Designing a minibinder against a bacterial DUF4258 domain-containing protein

Target sequence: MRVLSEVVITNPRGWAVDTYVIIFLLELKKAVASKQFAVIPREKNNAFLARCGMTPAEREELVAGLTSHDYMSGPEYDRDYPKEQDIWKFKKRFGRREIYIKLKLVTKGNGYYAKCLSFHD

Starting binder sequence: NQPASSGPPSPAERARLKAEMERLLERLKKLMKEFDAAGGNSPELMAESDRLKAQVKEVMRRLAQ

All structures and binding outcomes described here were predicted by computation, and none was measured.

1. The change K18R, in the binder's first helix, left predicted binding about the same. Lysine had rested against the target's Trp15, and arginine did likewise. Both have a long chain ending in a positive charge, which probably made them interchangeable beside the aromatic ring. The starting design remained the parent, the best design so far and the basis for the next round.

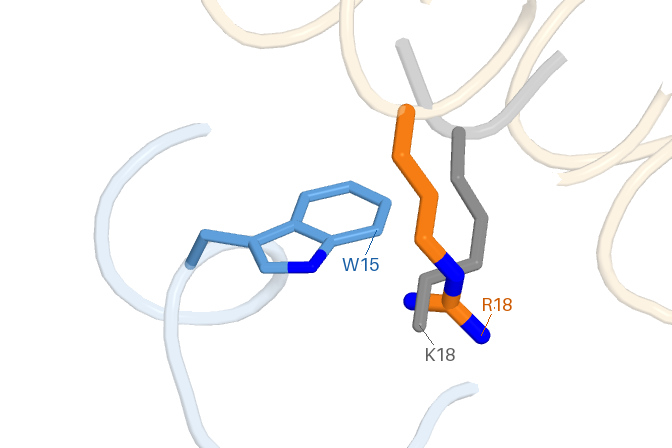
K18R beside the target's Trp15, with the old side chain in gray, the new one in orange and the target residue in blue. These views use one predicted model apiece and draw its polar contacts as dashes; a bond that most other predictions lack is treated as absent in the text.

2. Made together, D36E in the first helix and S49A in the second weakened predicted binding. Glu36 preserved the salt bridge to the target's Lys29 but lost aspartate's close packing against it. Ala49 still touched the target's Leu26, but without a hydroxyl it gave up serine's hydrogen bond to the target's Lys30. Either loss could have mattered, and neither change was kept.

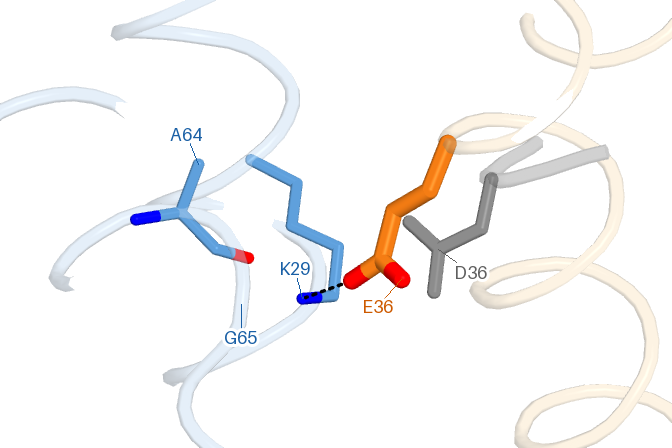
D36E with the target's Lys29, Ala64 and Gly65.

3. K53N, in the second helix, was predicted to be harmful and was dropped. Lysine had done double duty, laying its chain along the target's Ile23 and Glu27 while forming a salt bridge with that glutamate. The shorter, neutral asparagine offered only a hydrogen bond to the glutamate, suggesting that this position benefited from reach and positive charge.

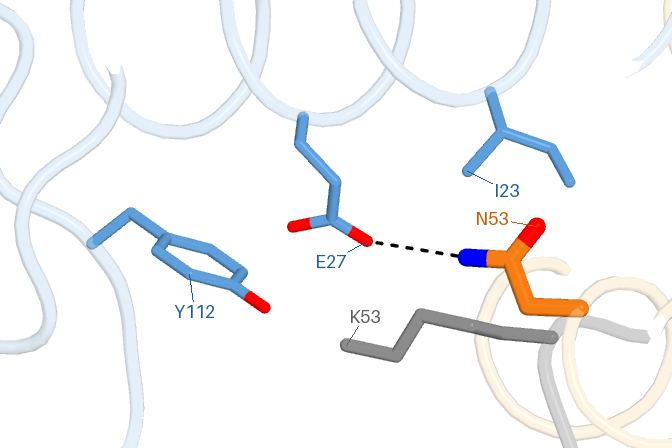
K53N with the target's Ile23, Glu27 and Tyr112.

4. A4P, in the loop near the binder's N-terminus, was predicted to be harmless but brought no gain. Neither alanine nor proline made lasting contact with the target. Farther away, the binder's Val56 lost its contact with the target's Thr19 at no evident cost. The parent stayed as it was.

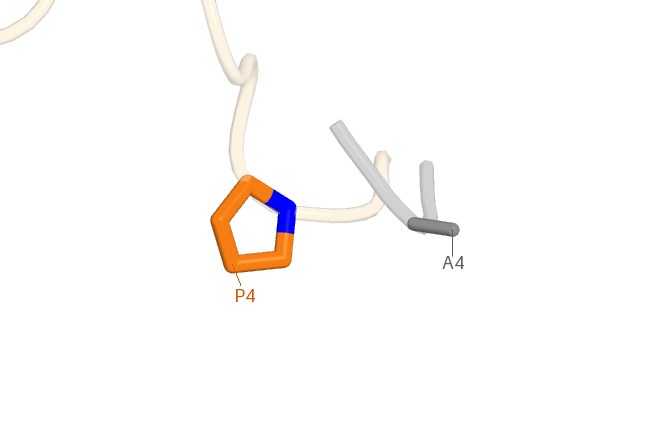
A4P, with the old binder laid onto the new pose and no target residue near enough to draw.

5. With L28F in the first helix, predicted binding was weaker. Leucine had nestled against the target's Ile22 and Ile23, and phenylalanine reached these and Leu26 as well. A larger hydrophobic group can look attractive on such a nonpolar patch, and the contacts alone did not explain the loss. The rigid ring may have fitted poorly between the helices. Leucine was retained.

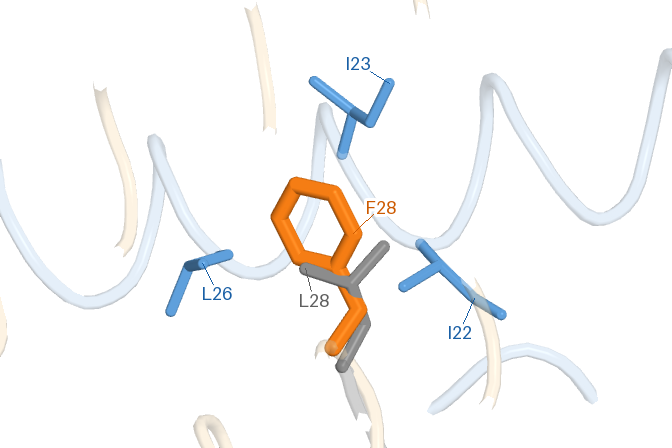
L28F with the target's Ile22, Ile23 and Leu26.

6. G40H, in the loop joining the binder's helices, strengthened predicted binding. Glycine had only grazed the target's Ala33, and histidine found no stable partner. Next door, however, the binder's Asn41 now lay against the target's Lys30 and formed hydrogen bonds to that residue's backbone and to the target's Ser34. The binder's Asp50 lost both an unfavorable approach to the target's Glu27 and a salt bridge to its Lys30, while the binder's Ser49 came off the target's Leu26. The benefit was probably indirect, with the replacement of flexible glycine reshaping the loop. This design became the parent.

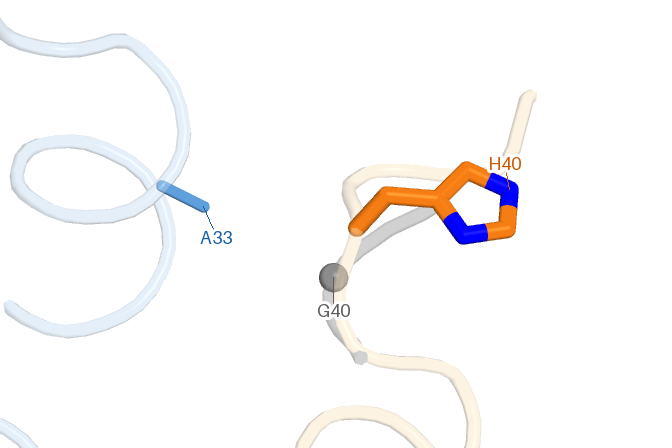
G40H with the target's Ala33.

7. The first-helix pair L25V and M32E made predicted binding much weaker and was discarded. In the parent, Leu25 had touched the target's Asp18, Thr19 and Ile22, while Met32 had covered the target's Leu25, Leu26 and Lys29. The variant could not be placed reliably on the target, so its contacts were unknown. Burying a carboxylate among leucines was a plausible cause, but valine, which is shorter than leucine and less suited to helices, could also have contributed.

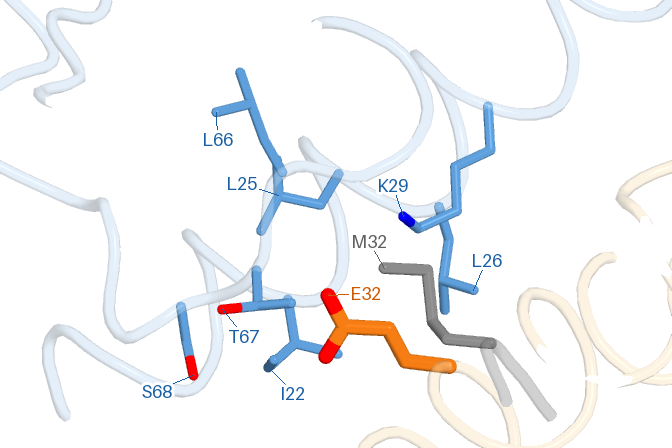
M32E with nearby target residues, including Ile22, Leu25, Leu26 and Lys29.

8. L25A weakened predicted binding. Where leucine had spanned the target's Asp18, Thr19 and Ile22, alanine reached only Thr19. The effects also spread: the binder's Leu31 left the target's Leu26, and the binder's Asn41 lost its hold on the target's Lys30. In this parent, the smaller side chain seemed to cost packing both locally and farther along the interface. The change was set aside.

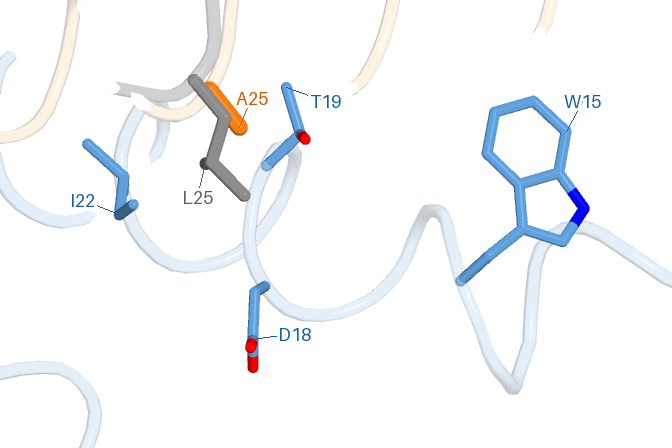
L25A with the target's Trp15, Asp18, Thr19 and Ile22.

9. The loop change N41E was predicted to be very harmful. Glutamate kept the hydrogen bond to the target's Ser34 but lost asparagine's packing and backbone hydrogen bond at the target's Lys30. An amide can donate a hydrogen bond whereas a carboxylate can only accept, which may explain the difference. New contacts from the binder's Ser49 and Asp50 to that same lysine did not compensate, and asparagine stayed.

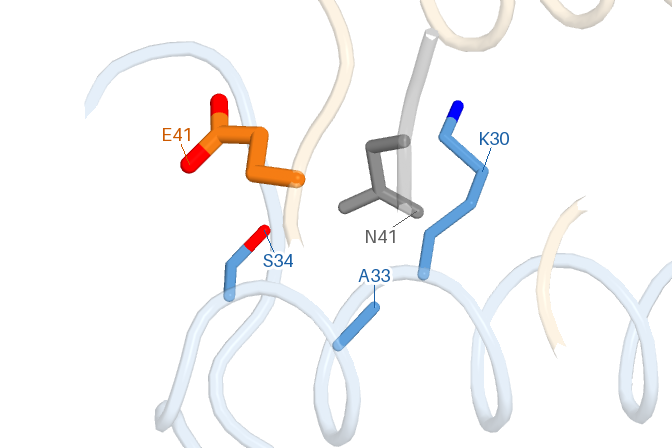
N41E with the target's Lys30, Ala33 and Ser34.

10. Predicted binding fell sharply with L28M, which was rejected. In this parent leucine touched the target's Ile23, and methionine extended to Ile22 and Leu26 too, while the binder's Leu25 lost contact with the target's Asp18. As with phenylalanine, broader contact accompanied a poorer result. Leucine's compact, branched shape may have suited the site, though the contacts did not account for so large a drop.

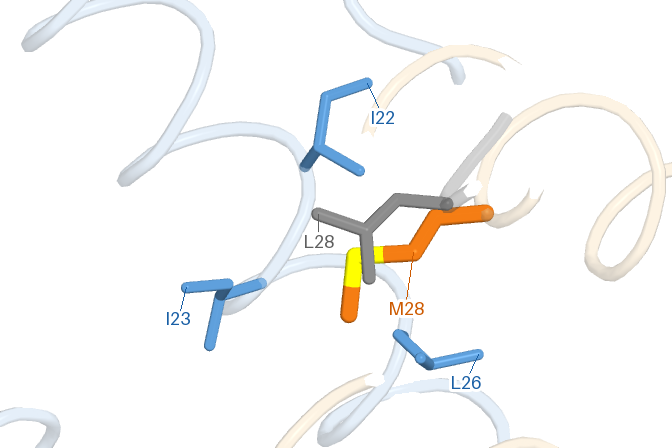
L28M with the target's Ile22, Ile23 and Leu26.

11. Combining D36Q in the first helix with M46Y in the second gave much weaker predicted binding. Asp36 had formed a salt bridge with the target's Lys29, and Met46 had leaned on the target's Lys30. No dependable arrangement of the new complex emerged, so the effect of removing a charge could not be separated from that of adding a bulky ring. The parent was unchanged.

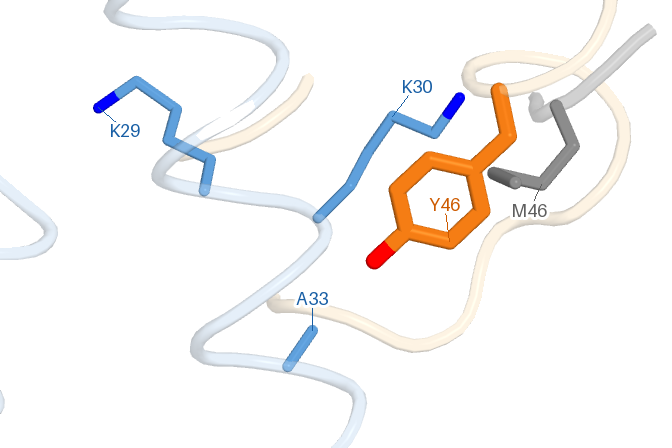
M46Y with the target's Lys29, Lys30 and Ala33.

12. M21I, in the first helix, was predicted to be harmful and was not carried forward. Isoleucine lay against the target's Trp15, as methionine had, and the binder's Asp50 came close to the target's like-charged Glu27. The local contacts offered no clear explanation, although a side chain branched near the backbone may have adapted less readily to the flat tryptophan ring.

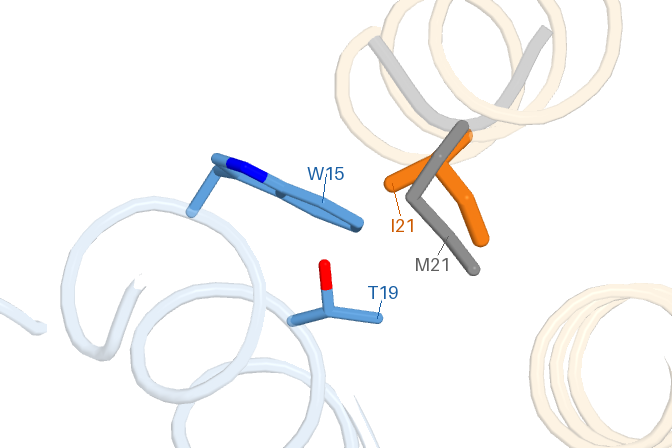
M21I with the target's Trp15 and Thr19.

13. L28A and V56S, one change in each helix, greatly weakened predicted binding. Leu28 and Val56 had both contacted the target's Ile23, with the valine also meeting its Thr19. Afterward, Ala28 touched the target's Ile22 instead, and Ser56 merely brushed the target's Thr19, Tyr20 and Ile23. Shrinking both side chains probably stripped hydrophobic cover from the target's Ile23, though their separate shares were unknown. Both changes were dropped.

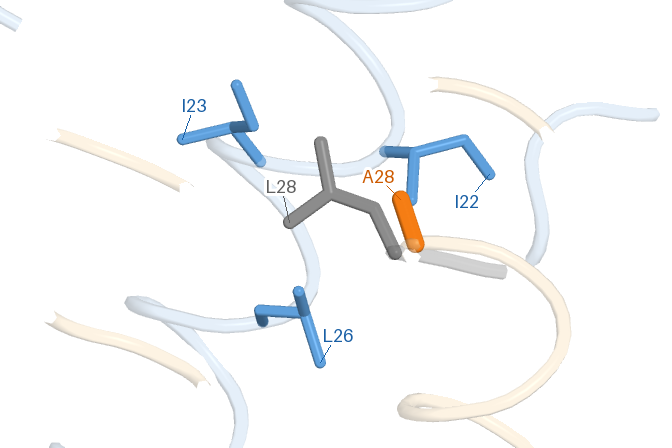
L28A with the target's Ile22, Ile23 and Leu26.

14. When L28F and K53N were made together, predicted binding was much weaker. The parent's Leu28 and Lys53 had both met the target's Ile23, and the lysine had paired with the target's Glu27. The variant's position on the target was too uncertain to assign contacts. Each change had been unfavorable alone in the starting design, and combining them brought no rescue, so the parent stood.

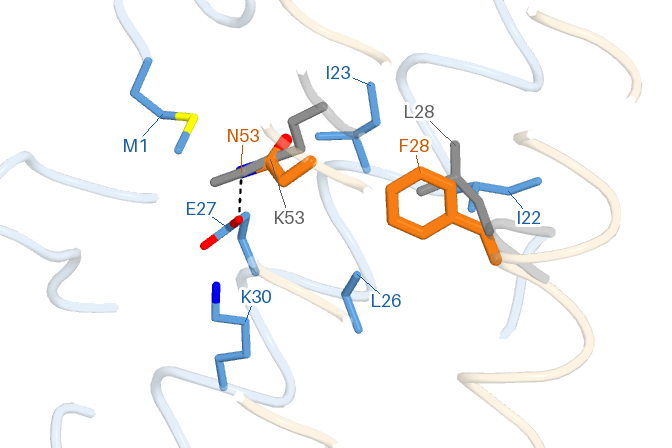
K53N and L28F with target residues including Ile22, Ile23, Leu26, Glu27 and Lys30.

15. M21H was predicted to be helpful. Histidine maintained methionine's contact with the target's Trp15 and added a hydrogen bond to the target's Thr19. Its ring offers both a flat face and polar nitrogens, a combination that methionine and isoleucine lack and that plausibly suited this spot. The binder's Met60 also took over from its Val56 against that threonine, while the binder's Leu31 and Lys53 lost packing with the target's Leu26 and Ile23, respectively. M21H joined G40H in the new parent.

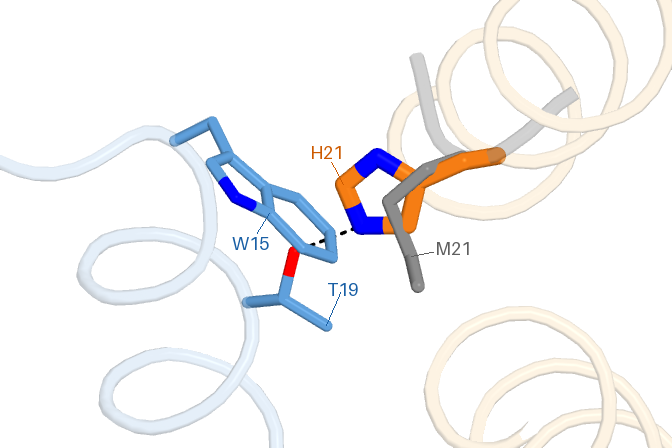
M21H with the target's Trp15 and Thr19.

16. Pairing L25A with S49L made predicted binding stronger. Ala25 scarcely reached the target's Thr19, which leucine had contacted, while Leu49 exchanged serine's hydrogen bond to the target's Lys30 for hydrophobic contact with the target's Leu26. The binder's His40 now settled against the target's Lys29 and Ala64, although its Asn41 let go of the target's Lys30. Since L25A alone had been unfavorable in round 8, the added nonpolar bulk at position 49 was a tempting explanation. That earlier parent lacked His21, however, and S49L was never tried alone, so the credit belonged to the pair. Both changes were carried forward.

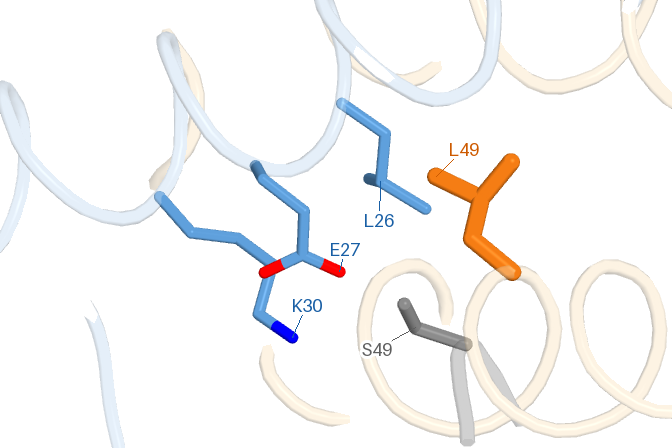
S49L with the target's Leu26, Glu27 and Lys30.

17. On its own, D36Q weakened predicted binding. Aspartate's salt bridge to the target's Lys29 became a hydrogen bond from neutral glutamine. Elsewhere, the binder's Phe35 lost contact with the target's Leu26, and packing on the target's Thr19 passed from the binder's Val56 to its His21. As in round 3, a neutral amide appeared to be a poor substitute for a charged partner. Aspartate was kept.

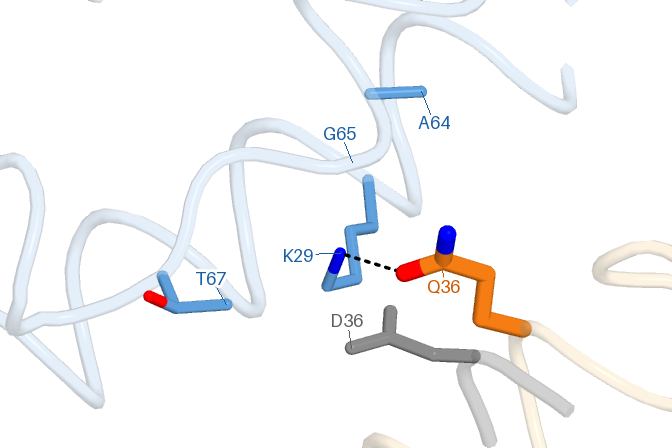
D36Q with the target's Lys29, Ala64, Gly65 and Thr67.

The best design overall came from round 16 and carried M21H, L25A, G40H and S49L. Its predicted binding was much stronger than that of the starting design, and its interface was modelled with confidence.

Final binder sequence: NQPASSGPPSPAERARLKAEHERLAERLKKLMKEFDAAGHNSPELMAELDRLKAQVKEVMRRLAQ

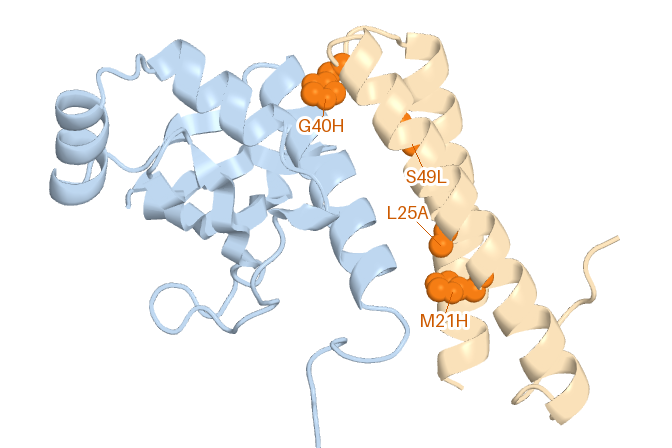
The whole final complex, with the target in pale blue, the binder in pale orange and the side chains that differ from the start as orange spheres.

Against this target, the predictions favored a hydrophobic center covering its Ile22, Ile23 and Leu26, supplied by the binder's Leu28, Met32, Phe35 and Leu49 and the chains of nearby lysines. Leucine was the preferred side chain among those tried at binder position 28, and leucine at 49 was favored together with alanine at 25. At one end, the binder's Val56, Met60 and Leu63 covered the target's Trp15, Thr19 and Tyr20, and binder position 21 did best with histidine, which could both pack and form a hydrogen bond.

Around that center, the predictions favored complementary charges: the binder's Asp36 opposite the target's Lys29, and the binder's Lys53 opposite the target's Glu27. In the binder's connecting loop, they preferred histidine to glycine at 40 and asparagine to glutamate at 41. They argued against neutral amides at binder positions 36 and 53, isoleucine at 21, and phenylalanine or methionine at 28, even though those last substitutions touched more of the target. Paired changes that shrank the hydrophobic face while putting glutamate at 32 or serine at 56 were also strongly disfavored.